The target was a DUF4352 domain-containing protein from Kocuria.

Target sequence: MAAGSDERVLTFAVKDIEVDPACTGEFAGEPEVGHFVAVDIEAETAAQPTFDEAMQGQDYQFNPFSWKFIDANGTTANSVTSDGTYSCFSEAETLPDMIGAAERVTGKLVLDIPTTEGILVYEDPISGTAWEWNIPA

Starting minibinder sequence: GYYFPWYRILLLAKLKGEIVKKSVYVPREEMEDPSILYNAILGFLEILRELDPGRKEPPKIRVFLIPVLKPEPDQQ

Backbone model:
Amino acid sequence: MAAGSDERVLTFAVKDIEVDPACTGEFAGEPEVGHFVAVDIEAETAAQPTFDEAMQGQDYQFNPFSWKFIDANGTTANSVTSDGTYSCFSEAETLPDMIGAAERVTGKLVLDIPTTEGILVYEDPISGTAWEWNIPA
Amino acid sequence: GYYFPWYRILLLAKLKGEIVKKSVYVPREEMEDPSILYNAILGFLEILRELDPGRKEPPKIRVFLIPVLKPEPDQQ
Repeated sequence: MAAGSDERVLTFAVKDIEVDPACTGEFAGEPEVGHFVAVDIEAETAAQPTFDEAMQGQDYQFNPFSWKFIDANGTTANSVTSDGTYSCFSEAETLPDMIGAAERVTGKLVLDIPTTEGILVYEDPISGTAWEWNIPA
Repeated sequence: GYYFPWYRILLLAKLKGEIVKKSVYVPREEMEDPSILYNAILGFLEILRELDPGRKEPPKIRVFLIPVLKPEPDQQ
């Protein structure tokens, strides 16, 4: 029997979106798709037992495959990440990779998108709820 | 639910001003064993030692666990 797993697992806000950020990480690379975009996220996860019931014992991740970019012509990008997206910022500046129950986290998530104008989409795989943001913001 | 069959362990280091990287693809269920990640890190450190055998201190590394739907072919 599955628990209720709607938006109650994750509450988050995008605090800022910066196109072509200056990467500061020790292992910073260059975009491979086109342009880095830094997304400042503040997120909070549900407490137990709600969290484990929805996540089936897993931590929450802002999964790379849950993000999409739709350009100004309405074309969905083939890819929104590259190896450089993970290393653009230091570990301390980067959004935690694994988020457990009853956590409040802040940090940057970086994407690599083909153009600088369009719509960024996140679809939470737990709830199926999707959010959209204009690029540029 | 929330499903992906693989992790990509992405390991990065900087040697002589250049980024060295290696990926190891691991079935999701195998990542429950902490020795999997530990051994991936040790193997990478051996590669780095071979690439710069004169180095006195171990290089700094950074590790990412990336959910993926399938392993990618080796890159040349």

All structures, and all effects on binding, were computed predictions rather than measurements.

## Trial 1: Arg8

The first substitution was Arg8 to Lys, in the binder's first strand, where arginine formed a salt bridge with target Asp83. Predicted binding was improved, and this variant became the baseline for comparison. Lysine kept the bridge, while binder Tyr2 gained contact with target Tyr60 and binder Arg62 left target Glu91. The smaller cation may have let the binder settle better.

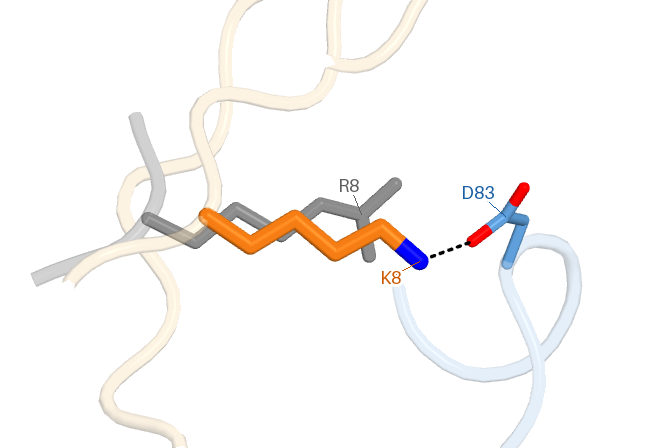
Arg8 to Lys beside target Asp83, with the old side chain gray, the new one orange and target residues blue. Each close-up shows one of several predicted models, with close polar atoms joined by dashes; some don't hold up in repeat predictions, and the text doesn't count them.

## Trial 2: Arg28

Arg28 to Lys altered a residue in the binder's first helix that hydrogen-bonded to target Gln58. Predicted binding was essentially unchanged, so the baseline stayed. Lysine only grazed Gln58, suggesting that the hydrogen bond contributed little.

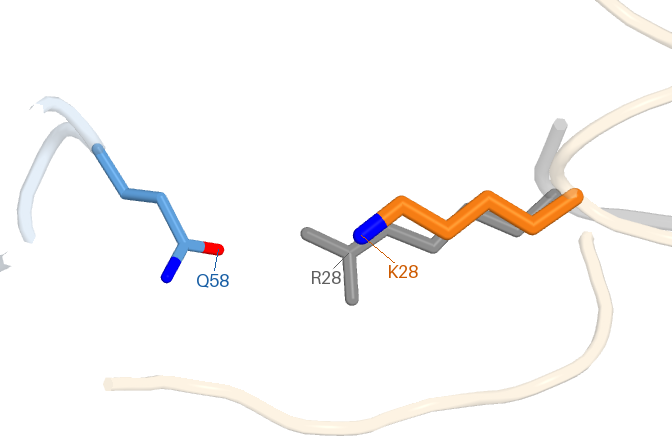
Arg28 to Lys near target Gln58.

## Trial 3: Lys14

In the first strand, Lys14 to Ala shortened a side chain that hydrogen-bonded to the backbone of target Glu26 and lay against target Phe27. The predicted effect was strongly negative. No reliable binding arrangement emerged. Lysine offers both a nonpolar stem and a hydrogen-bonding tip, and this target loop probably needed one or both.

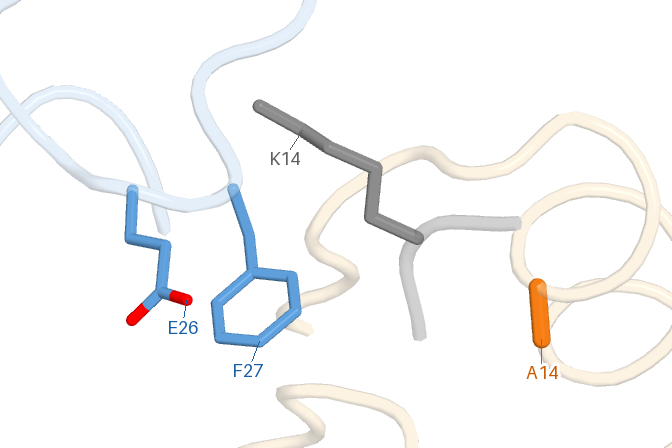
Lys14 to Ala by target Glu26 and Phe27, with the variant overlaid on the earlier pose.

## Trial 4: Tyr2, Leu12, Arg28

This trial combined Tyr2 to Asn, Leu12 to Phe and Arg28 to Lys. Tyr2, in the binder's opening loop, contacted target Met55, Tyr60, Gln61, Pro125 and Ile126, with backbone-mediated hydrogen bonds to Gln58 and Gln61. Leu12 touched target Phe27, and Arg28 bonded to Gln58.

The set was predicted to destabilize the complex greatly. Phe12 added target Asp83 and Ser87, but Lys28 had no lasting contact and Asn2 merely brushed Pro125. Losing tyrosine's broad ring was a plausible cause, though not isolated here.

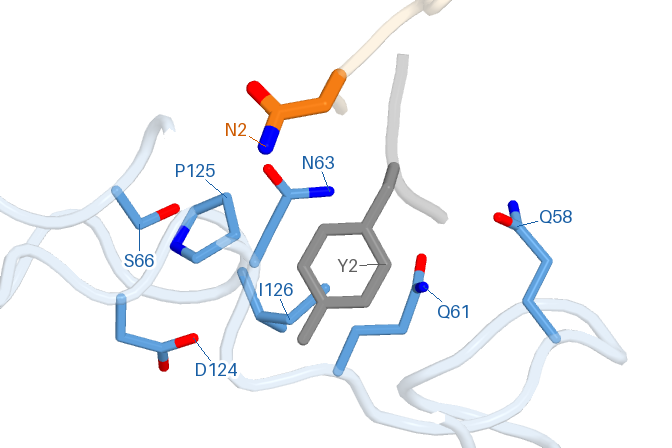
Tyr2 to Asn, with target Gln58, Gln61, Asn63, Pro125 and Ile126 among the residues drawn.

## Trial 5: Gly1, Ala13, Pro67

Gly1 to Thr, Ala13 to Ser and Pro67 to Val came together. Gly1 shared a backbone hydrogen bond with target Met55, Ala13 skimmed target Phe27, and third-strand Pro67 rested on target Asn63. Predicted binding was reduced. Ser13 and Val67 kept their contacts, but Thr1 disengaged and neighboring Tyr2 lost target Tyr60 and Gln61, perhaps reflecting a disturbed opening loop.

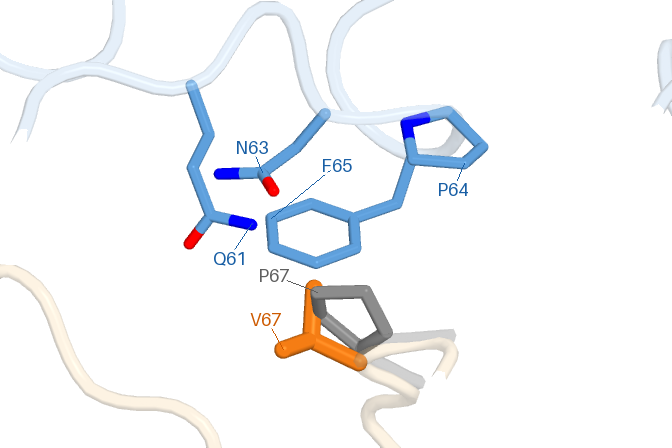
Pro67 to Val near target Gln61, Asn63, Pro64 and Phe65.

## Trial 6: Arg28, Ile66, Pro67

Arg28 to His, Ile66 to Phe and Pro67 to Val changed binder residues contacting target Gln58, Tyr86 and Asn63, respectively. The predicted effect was sharply negative, and the binder could not be placed with confidence. Altering two adjacent third-strand residues may have spoiled the fit, but no single substitution could be blamed.

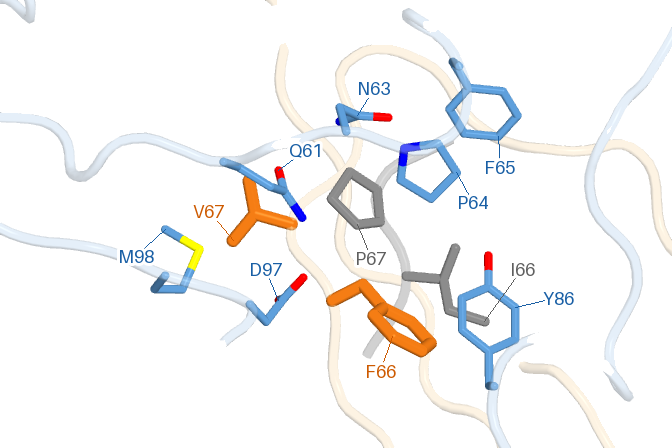
Pro67 to Val and Ile66 to Phe near target residues including Asn63 and Tyr86.

## Trial 7: Ile66

Ile66 to Ser put a small polar group where isoleucine lay against target Tyr86. This was predicted to destabilize the complex. Serine still touched Tyr86 and hydrogen-bonded to it and to target Gln61, while binder Tyr2 lost contacts. Hydrogen bonds must compete with water, and these apparently did not compensate for the lost nonpolar bulk.

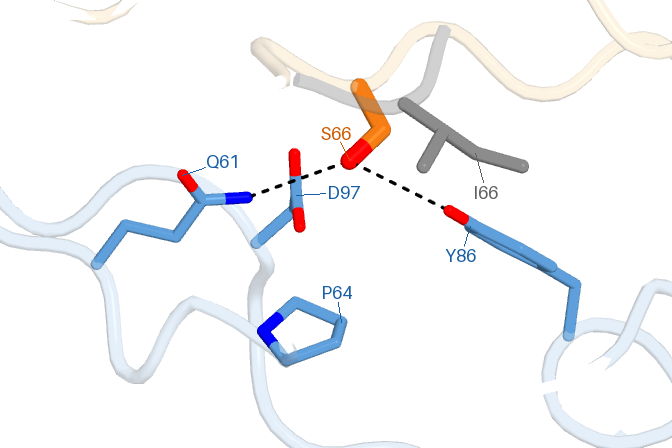
Ile66 to Ser among target Gln61, Pro64, Tyr86 and Asp97.

## Trial 8: Arg62

Arg62 to Met removed the charge from a third-strand residue resting on target Phe27. Predicted binding stayed about level, and arginine was retained. Methionine met the same ring, as did binder Lys60 now, so a long nonpolar stem seemed sufficient here.

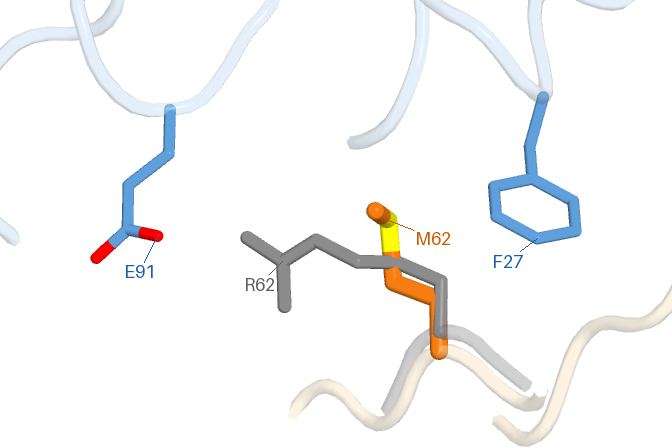
Arg62 to Met near target Phe27 and Glu91.

## Trial 9: Ile66

Ile66 to Gln placed a longer polar side chain at the contact with target Tyr86. Predicted binding was greatly reduced. Glutamine still touched the ring, so contacts alone did not explain the drop. As with serine, a polar group probably suited this site less than branched hydrocarbon.

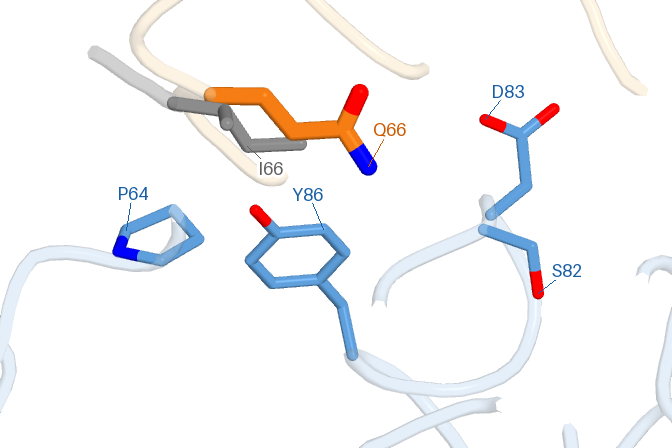
Ile66 to Gln among target Pro64, Ser82, Asp83 and Tyr86.

## Trial 10: Tyr7, Lys14, Arg62

The substitutions were Tyr7 to Phe, Lys14 to Leu and Arg62 to Gly. First-strand Tyr7 grazed target Met98, Lys14 bonded to target Glu26, and both Lys14 and Arg62 touched target Phe27. The predicted effect was strongly negative, leaving no dependable model of the complex. Leucine, like alanine, lacks lysine's hydrogen-bonding tip, but glycine also removed a side chain from Phe27, so the cause remained uncertain.

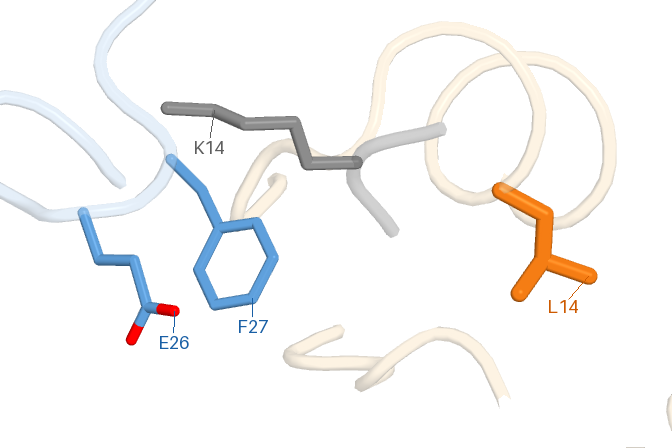
Lys14 to Leu by target Glu26 and Phe27, with the variant superimposed on the earlier pose.

## Trial 11: Tyr2

Tyr2 to Met exchanged the ring contacting target Met55, Tyr60, Gln61, Pro125 and Ile126 for a flexible chain. Predicted binding was reduced. Met2 found no steady partner, and binder Pro67 and Leu69 lost target Asn63 and Phe65. Hydrophobicity alone seemed inadequate, pointing to tyrosine's shape or hydroxyl.

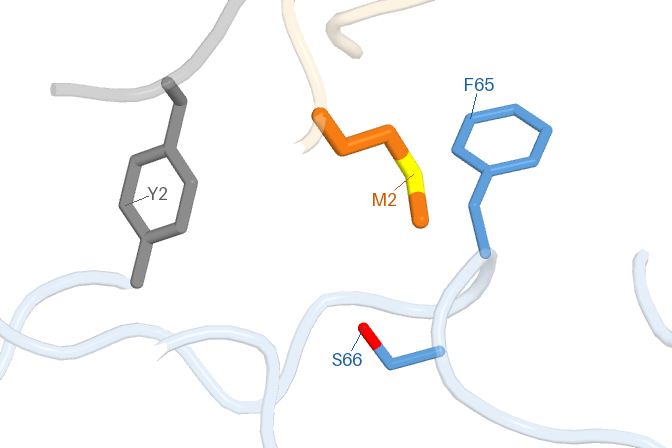
Tyr2 to Met with target Phe65 and Ser66, the old binder overlaid on the new pose.

## Trial 12: Tyr7

Tyr7 to Arg introduced a charge where the ring lightly touched target Met98. The predicted effect was negative. Arginine made no persistent contact, and binder Tyr2, Pro67 and Leu69 each lost a partner. The tyrosine may have helped position the surrounding binder residues.

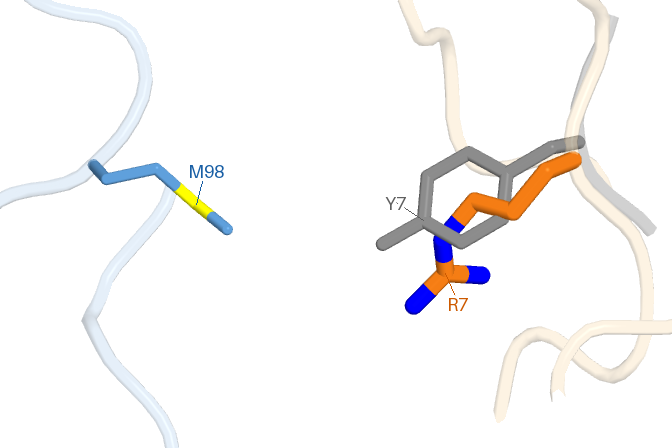
Tyr7 to Arg near target Met98.

## Trial 13: Tyr3, Leu10, Ile61

Tyr3 to Phe, Leu10 to Val and Ile61 to Glu were tested together. Loop residues Tyr3 and Ile61 grazed target Phe65 and Phe27, respectively, while first-strand Leu10 lay against target Asp83. The combination was predicted to destabilize the complex severely, and its geometry was unresolved. A new negative charge near target Glu26 was one possible cause among the three changes.

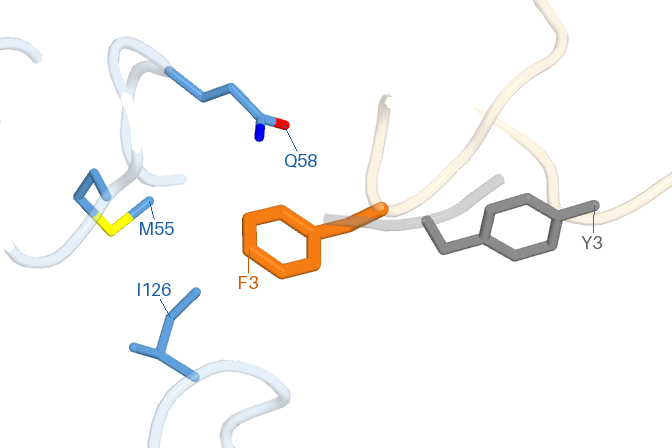
Tyr3 to Phe near target Met55, Gln58 and Ile126.

## Trial 14: Leu12, Arg28, Phe64

This trial joined Leu12 to Phe, Arg28 to Lys and Phe64 to Val. Leu12 touched target Phe27, Arg28 bonded to target Gln58, and third-strand Phe64 contacted target Tyr86 and Ser87. The set was predicted to stabilize the complex, and all three entered the baseline.

Phe12 spanned target Phe27, Asp83 and Ser87, Val64 kept Tyr86, and Lys28 only brushed Gln58. Binder Leu10 gained Tyr86, and Arg62 hydrogen-bonded to the backbone of target Tyr86 and Phe89. Lys28 had been neutral alone, so the likely explanation was complementary packing, with valine making room for the new ring.

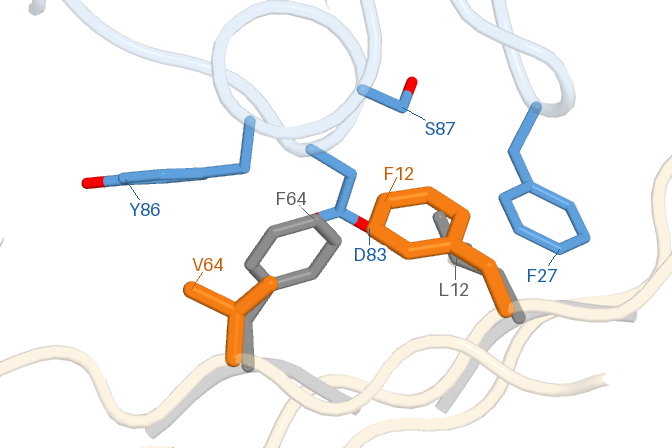
Leu12 to Phe and Phe64 to Val against target Phe27, Asp83, Tyr86 and Ser87.

## Trial 15: Phe4, Leu65, Pro67

Phe4 to Thr, Leu65 to Lys and Pro67 to Trp came next. Phe4, in the opening loop, rested on target Phe65, binder Leu65 skimmed target Asp97, and Pro67 met target Asn63. Predicted binding was much reduced, with no trustworthy placement of the binder. A lost aromatic contact or crowding by tryptophan could have contributed.

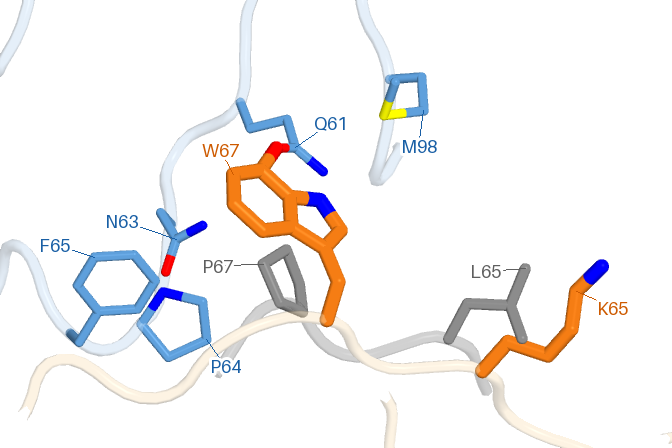
Pro67 to Trp and Leu65 to Lys near target Gln61, Asn63, Pro64, Phe65 and Met98.

## Trial 16: Phe4, Phe12, Gln76

The substitutions were Phe4 to Ile, Phe12 to Val and Gln76 to Asp. Phe4 contacted target Phe65, Phe12 spanned target Phe27, Asp83 and Ser87, and terminal Gln76 had no regular partner. The predicted effect was large and negative. Ile4 kept Phe65 and Asp76 stayed free, but Val12 reached only Phe27. With valine at both binder positions 12 and 64, the interface may have been underfilled.

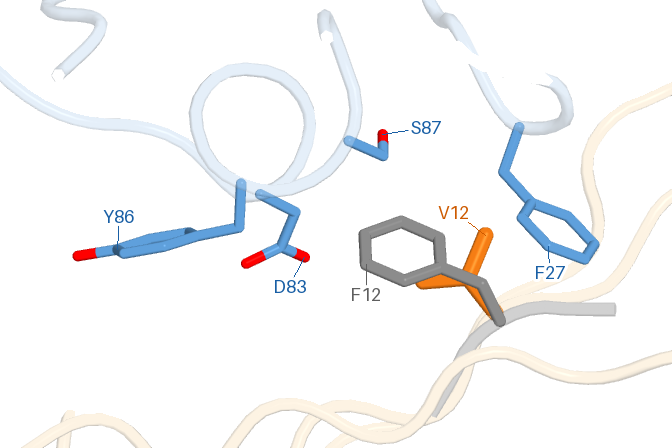
Phe12 to Val facing target Phe27, Asp83, Tyr86 and Ser87.

## Trial 17: Phe12, Arg49, Leu69

Phe12 to Leu accompanied Arg49 to Lys and Leu69 to Asp. Phe12 bridged target Phe27, Asp83 and Ser87, second-helix Arg49 had no steady contact, and loop residue Leu69 touched target Phe65. The trio was predicted to destabilize the complex. Leu12 retained only Phe27, Lys49 remained unengaged, and Asp69 set a charge against Phe65. Either the lost ring or that charge could have been responsible.

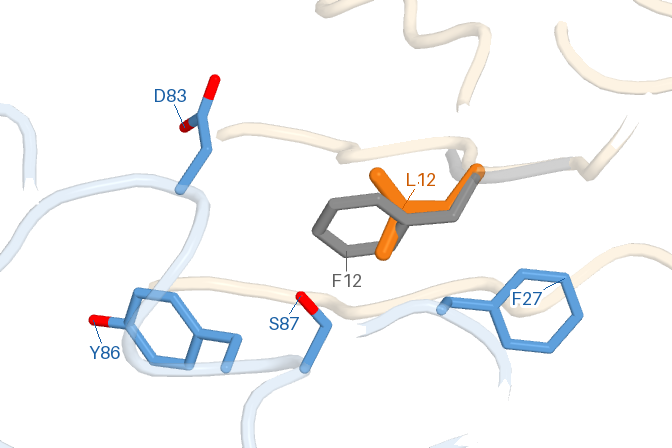
Phe12 to Leu facing target Phe27, Asp83, Tyr86 and Ser87.

## Trial 18: Tyr7, Ile19, Ile66

This trial combined Tyr7 to Asn, Ile19 to Leu and Ile66 to Phe. Tyr7 grazed target Gln61 and Met98, second-strand Ile19 contacted target Phe27, and Ile66 met target Tyr86. Predicted binding fell steeply. Leu19 and Phe66 kept their partners, but Asn7 disengaged and binder Tyr2 lost target Tyr60 and Gln61. Earlier losses at positions 7 and 66 made both plausible contributors.

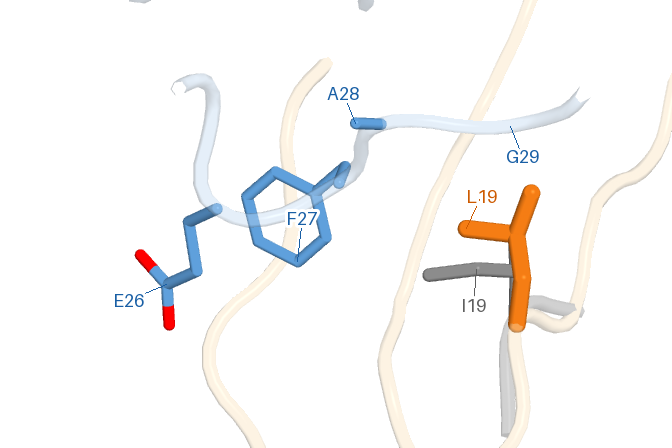
Ile19 to Leu beside target Glu26, Phe27, Ala28 and Gly29.

## Trial 19: Tyr2

Tyr2 to Asn, now alone, replaced the residue touching target Met55, Tyr60, Gln61, Pro125 and Ile126 and bonding to the Gln61 backbone. The predicted effect was negative. Asn2 held no stable contact, and binder Pro67 and Leu69 lost their partners, as with methionine. Tyrosine appeared to anchor this whole side of the interface.

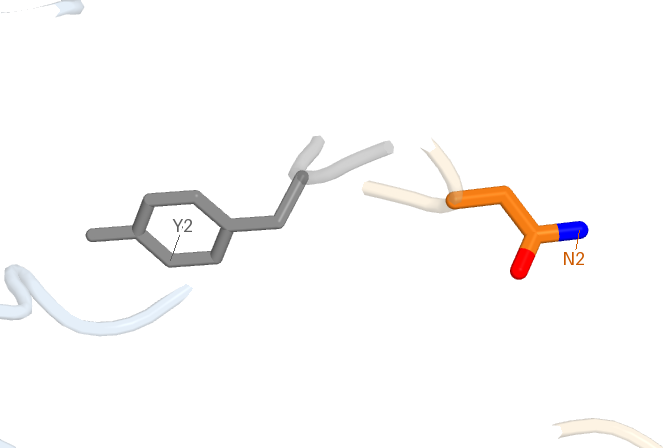
Tyr2 to Asn, with the old binder overlaid on the new pose and no target residue close enough to draw.

## What the predictions favored

The best design came from trial 14 and carried Arg8 to Lys, Leu12 to Phe, Arg28 to Lys and Phe64 to Val. Its predicted binding was far better than at the start, with a confidently modelled interface.

Final sequence: GYYFPWYKILLFAKLKGEIVKKSVYVPKEEMEDPSILYNAILGFLEILRELDPGRKEPPKIRVVLIPVLKPEPDQQ

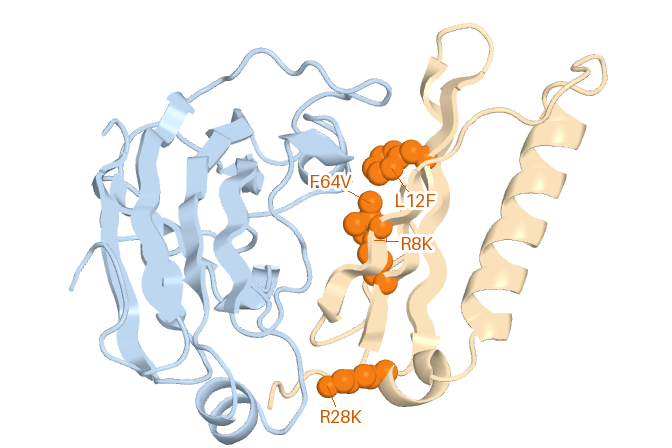
The final complex, with the target pale blue, the binder pale orange and side chains differing from the start as orange spheres.

The predictions favored a binder that surrounded target Phe27 with Phe12, Ile19 and the stems of Lys14 and Arg62, with Lys14 also bonding to the Glu26 backbone. Target Tyr86 was best met by aliphatic Leu10, Val64 and Ile66, with large Phe12 and small Val64 favored as a pair. Binder Lys8 and Lys21 answered the charge of target Asp83, and Lys21 and Lys60 paired with target Glu32 and Glu26. On the other side, binder Tyr2 was the preferred anchor, while Phe4 and Leu69 covered target Phe65.

Binder positions 28 and 62 tolerated lysine and methionine, respectively. The predictions argued against replacing Tyr2, shortening Lys14, or putting arginine at position 7 or a polar side chain at 66. Less certainly, since the evidence came from combined substitutions, they also disfavored shrinking Phe12.